# Binding the strands and loops of an inhibitor I9 domain

The binder covers a patch of β-strands and neighbouring loops on its target, an inhibitor I9 domain-containing protein. The surface offers aromatic and branched hydrophobic side chains, along with an acidic stretch leading into the C-terminal tail.

Target sequence: MKPATLLFGALALIPSALAVGQTKSAIVWFEDPSTPDSVINEAKNSIIAAGGKITHVYNIIKGFAVVAPETALASVQALGDGHSIRVEEDEVVSINDGM

Starting design, a 94-residue minibinder: SMMKRLVTRLRNAVRGFGPSVKFKKRAFRLFAHAPDAIERIVDDKSLSVEEKKEKIRKTLDELDDFLKETEQYKNNPNYKEIAEVVKEMRVLVQ

Co-folded model of the target and the binder:
């Protein structure tokens, strides 16, 4: 796994900004319906700061849908300490996998 | 109230539908929480009638999206009941 070595000669492709290549579609939600908005907003901001996108903010639950790197999802789970935060990955489109 | 009776019907149908769905966790999670979410809106004394209606309409839009995502189960009796309750709730808030 020496990714730095492989990237050495092809600097032209930072394309990758590419933590994006490991993005997941997920839902981030808090089981406690009394979770304050400030806690929810902090979680959204953590996702955005780590390069994720908020795709929908739900009314049914204290939560939101994201497309985000796995590292962002792990970080937001740590923010939920003391609140019952859940991070659940959604089903991934597998068309490209079928190649 | 009529809305609370509809919440009870929704809750019962969701409980029956959950075991039948072998599908997306996100979709099931949203269904499982919808009855309580609507009841909290109904009971929220800090909201005006119009604010309650708007919040319920948005919740129903989320349920409609979920019903579309789970359309493969449209012949399931609980799916049908959920769809019917959503329709009746929409009448009350529009």
């Amino acid at each position: 796994m020496k990714p730095a070595t492989l990237l050495f000669g092809a600097l032209a492709l930072i394309p990758s900004a590419l933590a994006v290549g490991q993005t997941k579609s997920a839902i981030v939600w808090f089981e406690d319906p009394s979770t304050p908005d400030s806690v929810i907003n902090e979680a959204k901001n953590s996702i955005i700061a780590a390069g994720g996108k908020i795709t929908h903010v739900y009314n049914i639950i204290k939560g939101f849908a994201v497309v985000a790197p796995e590292t962002a999802l792990a970080s937001v789970q740590a923010l939920g300490d003391g609140h019952s935060i859940r991070v659940e990955e959604d089903e991934v489109v597998s068309i490209n996998d079928g190649m | 109230s009529m809305m609370k009776r509809l919440v009870t019907r929704l809750r019962n149908a969701v409980r029956g539908f959950g075991p039948s769905v072998k599908f997306k966790k996100r979709a099931f999670r949203l269904f499982a929480h919808a009855p309580d979410a609507i009841e909290r809106i109904v009971d929220d004394k800090s909201l005006s009638v119009e604010e309650k209606k708007e919040k319920i309409r948005k919740t129903l839009d989320e349920l409609d999206d979920f019903l579309k995502e789970t359309e493969q189960y449209k012949n399931n009796p609980n799916y049908k009941e959920i769809a019917e309750v959503v329709k009746e709730m929409r009448v009350l808030v529009q």

All structures and outcomes described here are computed rather than measured.

At the start, the binder's second and third helices surround target Tyr58, Asn59, Ile60 and Ile61, while binder Arg26 and Arg29 form salt bridges with target Asp90 and Glu88, respectively. Each trial changes the binder and is compared with the running best, initially this starting design.

## The first helix and the loop after it

Trial 1 is Gly18→Leu, and the variant is predicted to be a better binder than the running best. Neither residue at this first-helix position holds a contact with the target. The pose shifts, however: binder Lys22, Lys24 and Lys25 now meet target Ser94, Asp90 and Val93, respectively, while binder Arg26 leaves target Ile27. Leucine favors a helix more than glycine does, so it may act indirectly by positioning the loop that follows. Leu18 is carried forward.

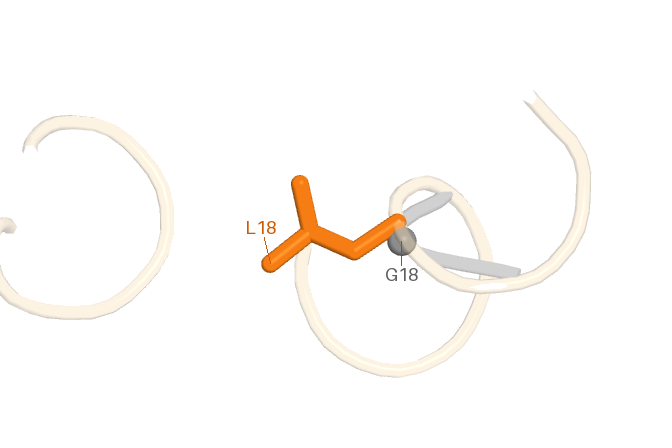
Gly18→Leu, with the old binder laid onto the new pose, the old residue gray and the new orange; target residues, blue in other close-ups, are too distant to be drawn. Only one of the repeated predictions is pictured each time, with dashes for its possible hydrogen bonds; the text counts only contacts that most of the models share.

Trial 2 is Phe23→Gly/Arg26→His, and the takeaway is that predicted binding holds steady. Binder Phe23 only grazes target Val92 and Val93, so glycine has little to lose. Binder His26 rests against target Ile27, giving up arginine's contact with target Tyr58 and its bonds to target Asp90. The lysine contacts gained earlier also disappear. The contacts do not explain why these losses cost so little. The running best stays.

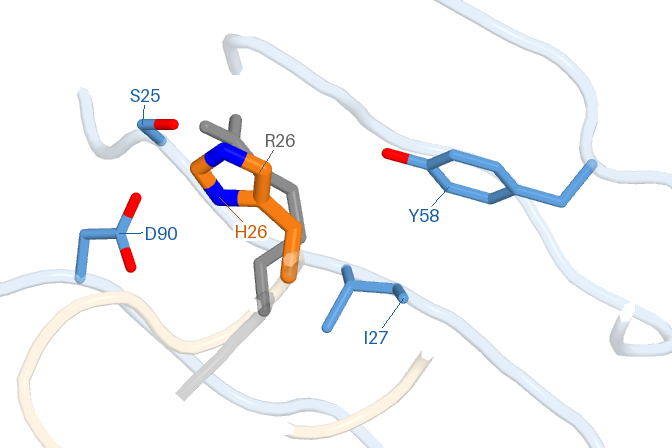
Arg26→His, with target Ser25, Ile27, Tyr58 and Asp90.

## The face of the second helix

In trial 3, the Arg26→Trp/Ala34→Trp variant, set against the running best, is predicted to be a far weaker binder. It cannot be placed reliably on the target, so its contacts are unknown. Tryptophan cannot reproduce the salt bridge to target Asp90, and it may be too bulky where alanine meets target Ile60. Either change could be responsible, and neither is kept.

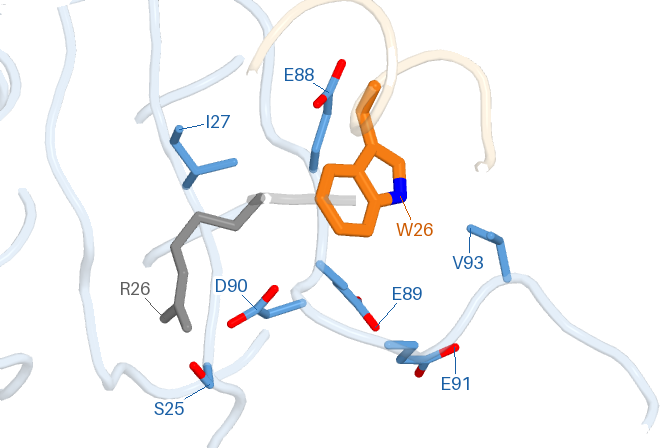
Arg26→Trp, with the variant laid onto the earlier pose near target Ile27, Glu88, Asp90 and Val93.

Trial 4, Ala34→Gly, gives about as good a predicted binder as the running best. Without its methyl group, the residue only brushes target Ile60, which suggests that this small contact contributes little. Binder Ala34 stays.

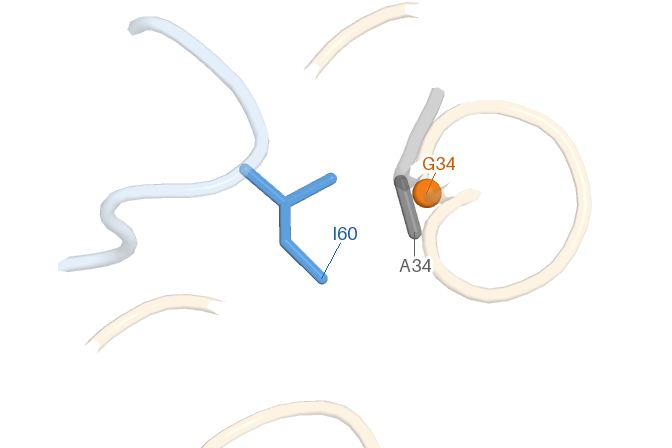
Ala34→Gly, with target Ile60.

## Along the target's tail and strands

Trial 5 is Phe23→Ile, and here predicted binding improves greatly. Phenylalanine's glancing contact with target Val92 and Val93 gives way to a hydrogen bond between the backbones of binder Ile23 and target Val93. Binder Lys25 adds a backbone hydrogen bond with target Asp90, and binder Arg40 meets target Pro33. β-branched residues favor an extended backbone, so isoleucine may help the loop line up with the target's tail. Ile23 is carried forward.

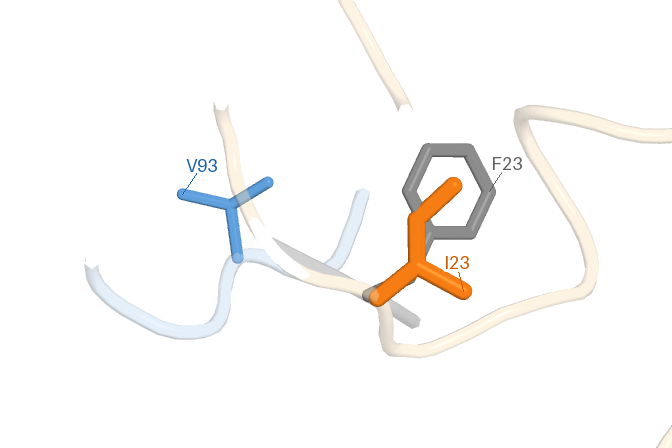
Phe23→Ile, with target Val93.

In trial 6, the Arg29→Ile variant is modelled as a stronger binder than the running best. Isoleucine keeps the contact with target Trp29 but loses the salt bridge to target Glu88, which pairs with binder Lys25 instead. The likely benefit is a division of labor: a compact hydrophobic group covers the tryptophan, while a neighbour answers the charge. Ile29 is carried forward.

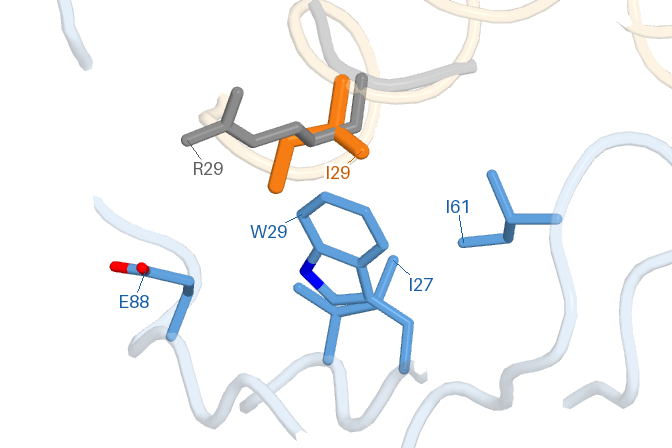
Arg29→Ile, with target Ile27, Trp29, Ile61 and Glu88.

Trial 7, Lys24→Ser, gives a worse predicted binder than the running best. This loop lysine lies against target Asp90 and Val92, whereas serine only skims target Glu91 and Val93. Binder Lys25 and Arg26 find other contacts, but both lose their backbone hydrogen bonds with target Asp90, and Arg26 loses its hydrogen bond to target Tyr58. The longer side chain may brace this whole segment. Lys24 stays.

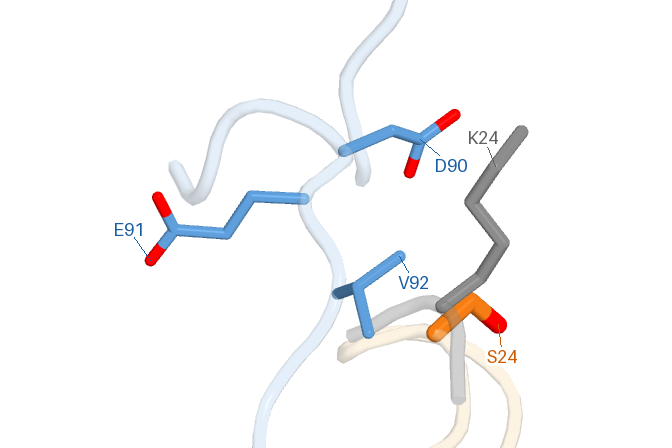
Lys24→Ser, with target Asp90, Glu91 and Val92.

## The hydrophobic patch and the adjoining loop

Trial 8 is Leu30→Ile, and the takeaway is that predicted binding deteriorates. From the second helix, leucine reaches target Tyr58, Ile60 and Ile61, but isoleucine misses Ile61. Next door, binder Ile29 moves from target Trp29 to target Ile27. Leucine and isoleucine are isomers, so shape is the probable cause: branching closer to the backbone seems to fit this patch less well. Leu30 stays.

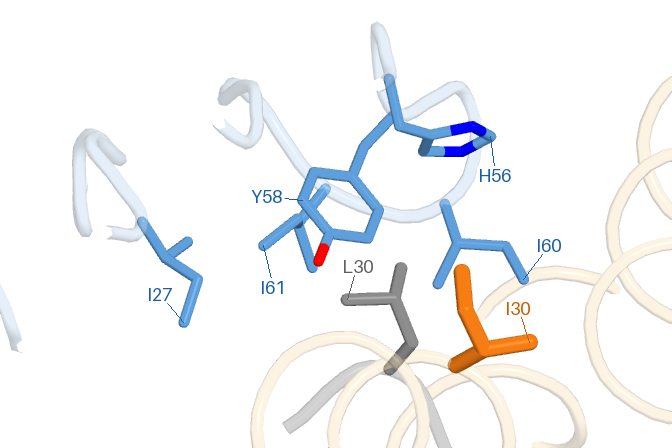
Leu30→Ile, with target Ile27, Tyr58, Ile60 and Ile61.

In trial 9, the Lys24→Pro variant, set against the running best, is a weaker predicted binder. Steady contact with target Asp90 and Val92 becomes a light touch along target Asp90 to Val93, and binder Arg26 again loses its hydrogen bond to target Tyr58. Like serine, proline may lack the necessary reach, and its ring also restricts the backbone. The change is dropped.

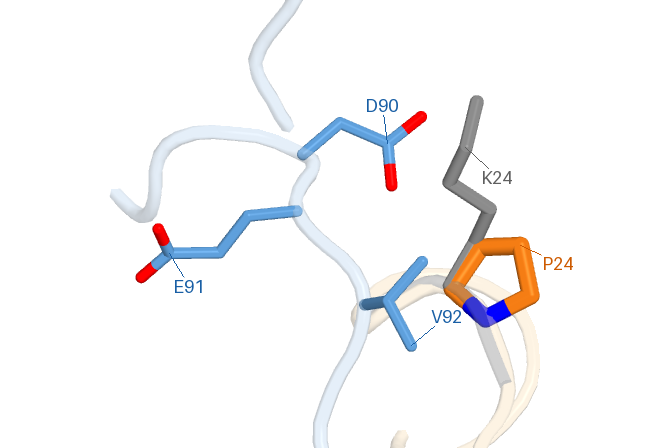
Lys24→Pro, with target Asp90, Glu91 and Val92.

Trial 10, Ile23→Gln/Arg40→Leu, is expected to give a far worse binder than the running best. Binder Gln23 loses the backbone hydrogen bond with target Val93 and only grazes target Glu91 and Val92. Binder Lys22 and Lys24 lose their packing against the tail, and binder Leu40 no longer reaches target Pro33. A loosened loop would fit the earlier benefit of isoleucine, but the two changes cannot be separated here. Neither is kept.

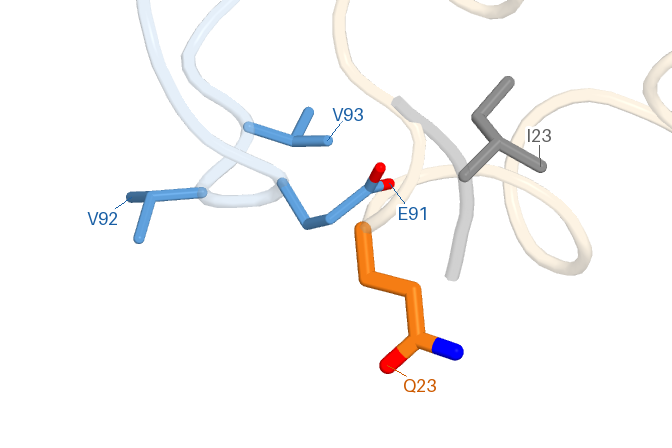
Ile23→Gln, with target Glu91, Val92 and Val93.

Trial 11 is Ile29→Tyr, and here predicted binding deteriorates sharply. Tyrosine keeps the contact with target Trp29, adds target Ile27 and hydrogen-bonds to target Glu88. Yet binder Leu30 loses target Ile61, and binder Arg26 rearranges at target Tyr58. The large ring may gain its own contacts at its neighbours' expense, which is a reason to read beyond the changed residue. Ile29 stays.

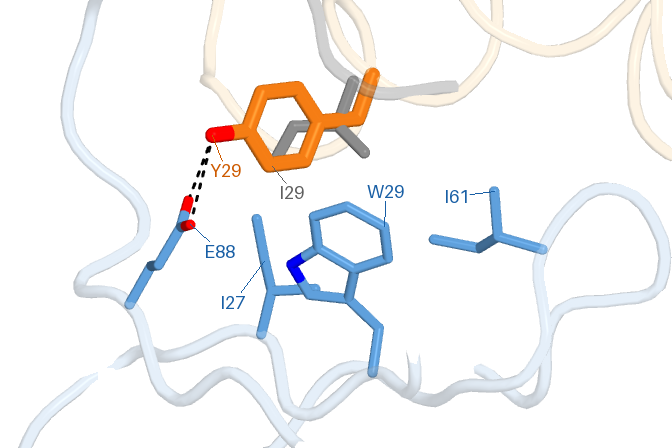
Ile29→Tyr, with target Ile27, Trp29, Ile61 and Glu88.

## Opposite the target's tail

In trial 12, the Lys24→His variant is modelled as roughly equivalent to the running best. Histidine keeps target Val92 but lets go of target Asp90, while binder Lys25 gains contact with target Glu91. Binder Arg26 loses its hydrogen bond to target Tyr58 here too, so that loss alone is unlikely to explain the serine and proline results. Position 24 seems to need enough size for steady contact with the tail, more than a full positive charge. Lys24 stays.

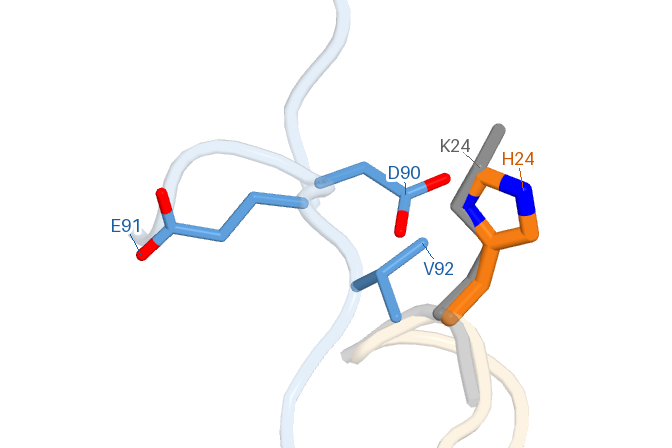
Lys24→His, with target Asp90, Glu91 and Val92.

Trial 13, Pro19→Leu, gives about as good a predicted binder as the running best. Both residues touch target Ile95 from the first helix, and leucine adds a backbone hydrogen bond with target Asn96. A bond so near the end of the target chain may gain little over bonding to water. Pro19 stays.

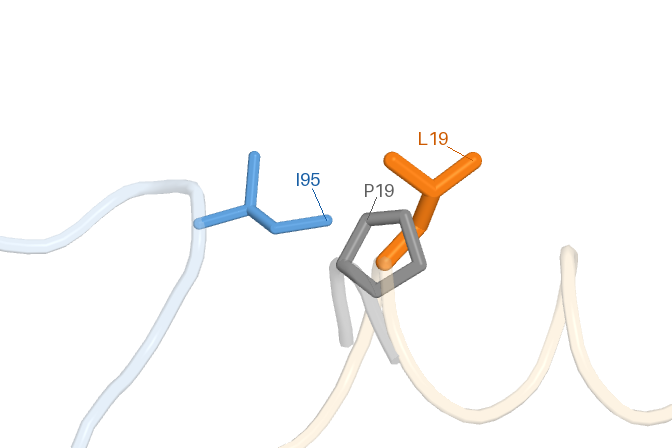
Pro19→Leu, with target Ile95.

## The loop and the paired helices

Trial 14 is Lys22→Ser/Thr59→Tyr, and the takeaway is that predicted binding improves. In the binder loop, serine hydrogen-bonds to target Ser94, replacing lysine's packing there and its salt bridge to target Asp97. In the third helix, tyrosine extends threonine's contact with target Ile60 to target Asn59. Binder Ile29 gains target Ile27, while binder Lys24 and Arg26 lose target Val92 and Tyr58, respectively. The short polar link, the broader aromatic surface or both could supply the gain. Both changes are carried forward.

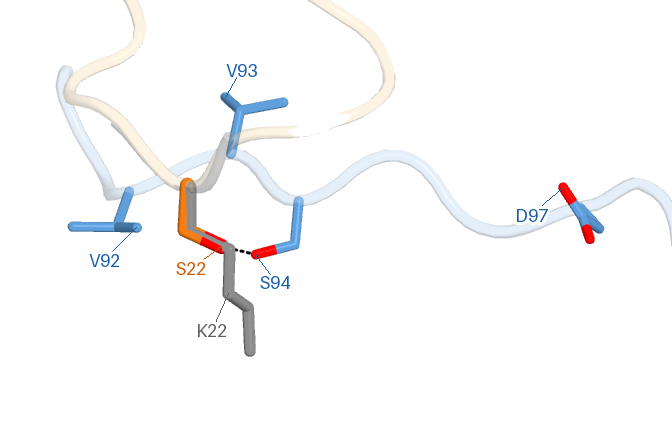
Lys22→Ser, with target Val92, Val93, Ser94 and Asp97.

In trial 15, the Lys24→Ser/Phe66→Leu variant, set against the running best, is a weaker predicted binder. Serine again makes only faint contact around target Asp90, and leucine in the third helix loses phenylalanine's contact with target Tyr58. Binder Arg26 regains that tyrosine, but binder Ile29 loses target Ile27 and Ile61. Because Lys24→Ser is unfavorable alone in an earlier background, the cost of removing the aromatic ring remains uncertain. Neither change is kept.

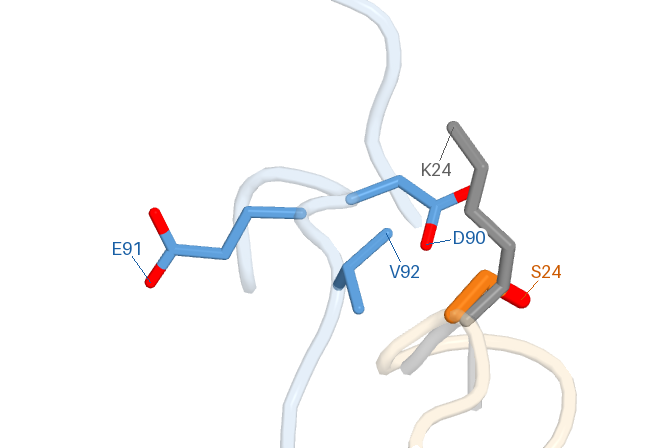
Lys24→Ser, with target Asp90, Glu91 and Val92.

Trial 16, Leu30→Tyr, gives a far worse predicted binder than the running best. Like isoleucine here, tyrosine keeps target Tyr58 and Ile60 but misses target Ile61. In addition, binder Ile29 loses target Trp29 and Ile61, and binder Ala34 loses target Ile60. The ring probably keeps the helix from seating closely. Leu30 stays.

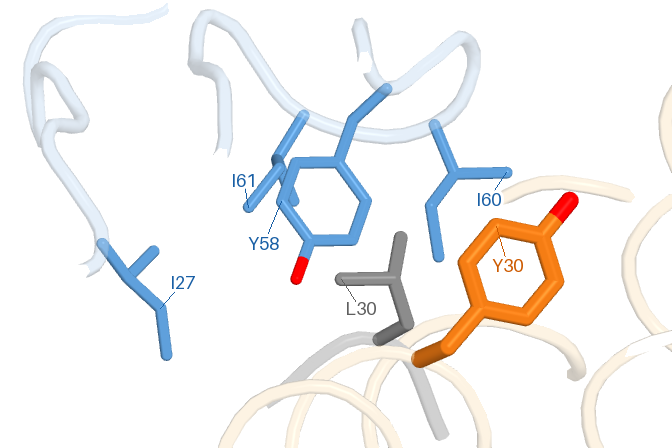
Leu30→Tyr, with target Ile27, Tyr58, Ile60 and Ile61.

## The whole interface

The best design overall is the trial 14 variant, which carries Gly18→Leu/Lys22→Ser/Phe23→Ile/Arg29→Ile/Thr59→Tyr and is predicted to bind far better than the start.

Its sequence: SMMKRLVTRLRNAVRGFLPSVSIKKRAFILFAHAPDAIERIVDDKSLSVEEKKEKIRKYLDELDDFLKETEQYKNNPNYKEIAEVVKEMRVLVQ

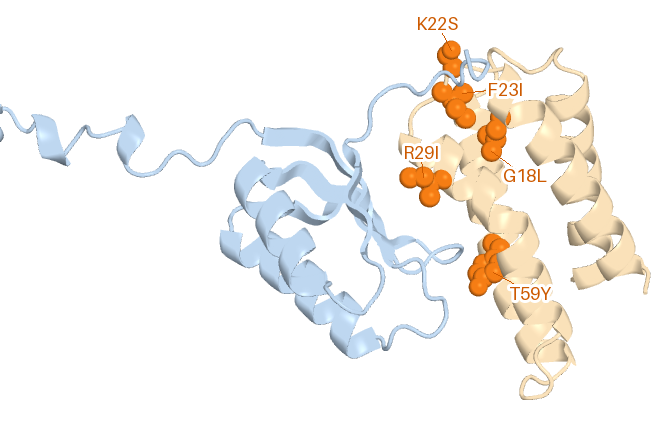
The final complex, with the target pale blue, the binder pale orange and the side chains that differ from the start as orange spheres.

The predictions favor medium-sized aliphatic side chains at the centre of the interface: binder Ile29 against target Ile27, Trp29 and Ile61, and binder Leu30 against target Tyr58, Ile60 and Ile61. Tyrosine is best avoided at both positions, as is isoleucine at 30. Around this patch, the best design has aromatic contacts from binder Tyr59 and Phe66 and hydrogen bonds from binder Glu62 to the backbone of target Asn59 and Ile60, though none of these is tested alone.

Along the target's tail, the predictions favor isoleucine at binder position 23, with its backbone paired to target Val93, and lysine or histidine at 24 over serine or proline. Binder Leu18 seems to help indirectly, while binder Ser22 is supported only together with Tyr59. Binder Lys25 and Arg26 supply positive charge opposite target Glu88, Asp90 and Glu91, although arginine is not shown to be essential. Placing tryptophan at binder positions 26 and 34 together is strongly disfavored. Overall, the predictions favor side chains that fit closely while leaving the tail's backbone bonds and the contact with target Ile61 intact.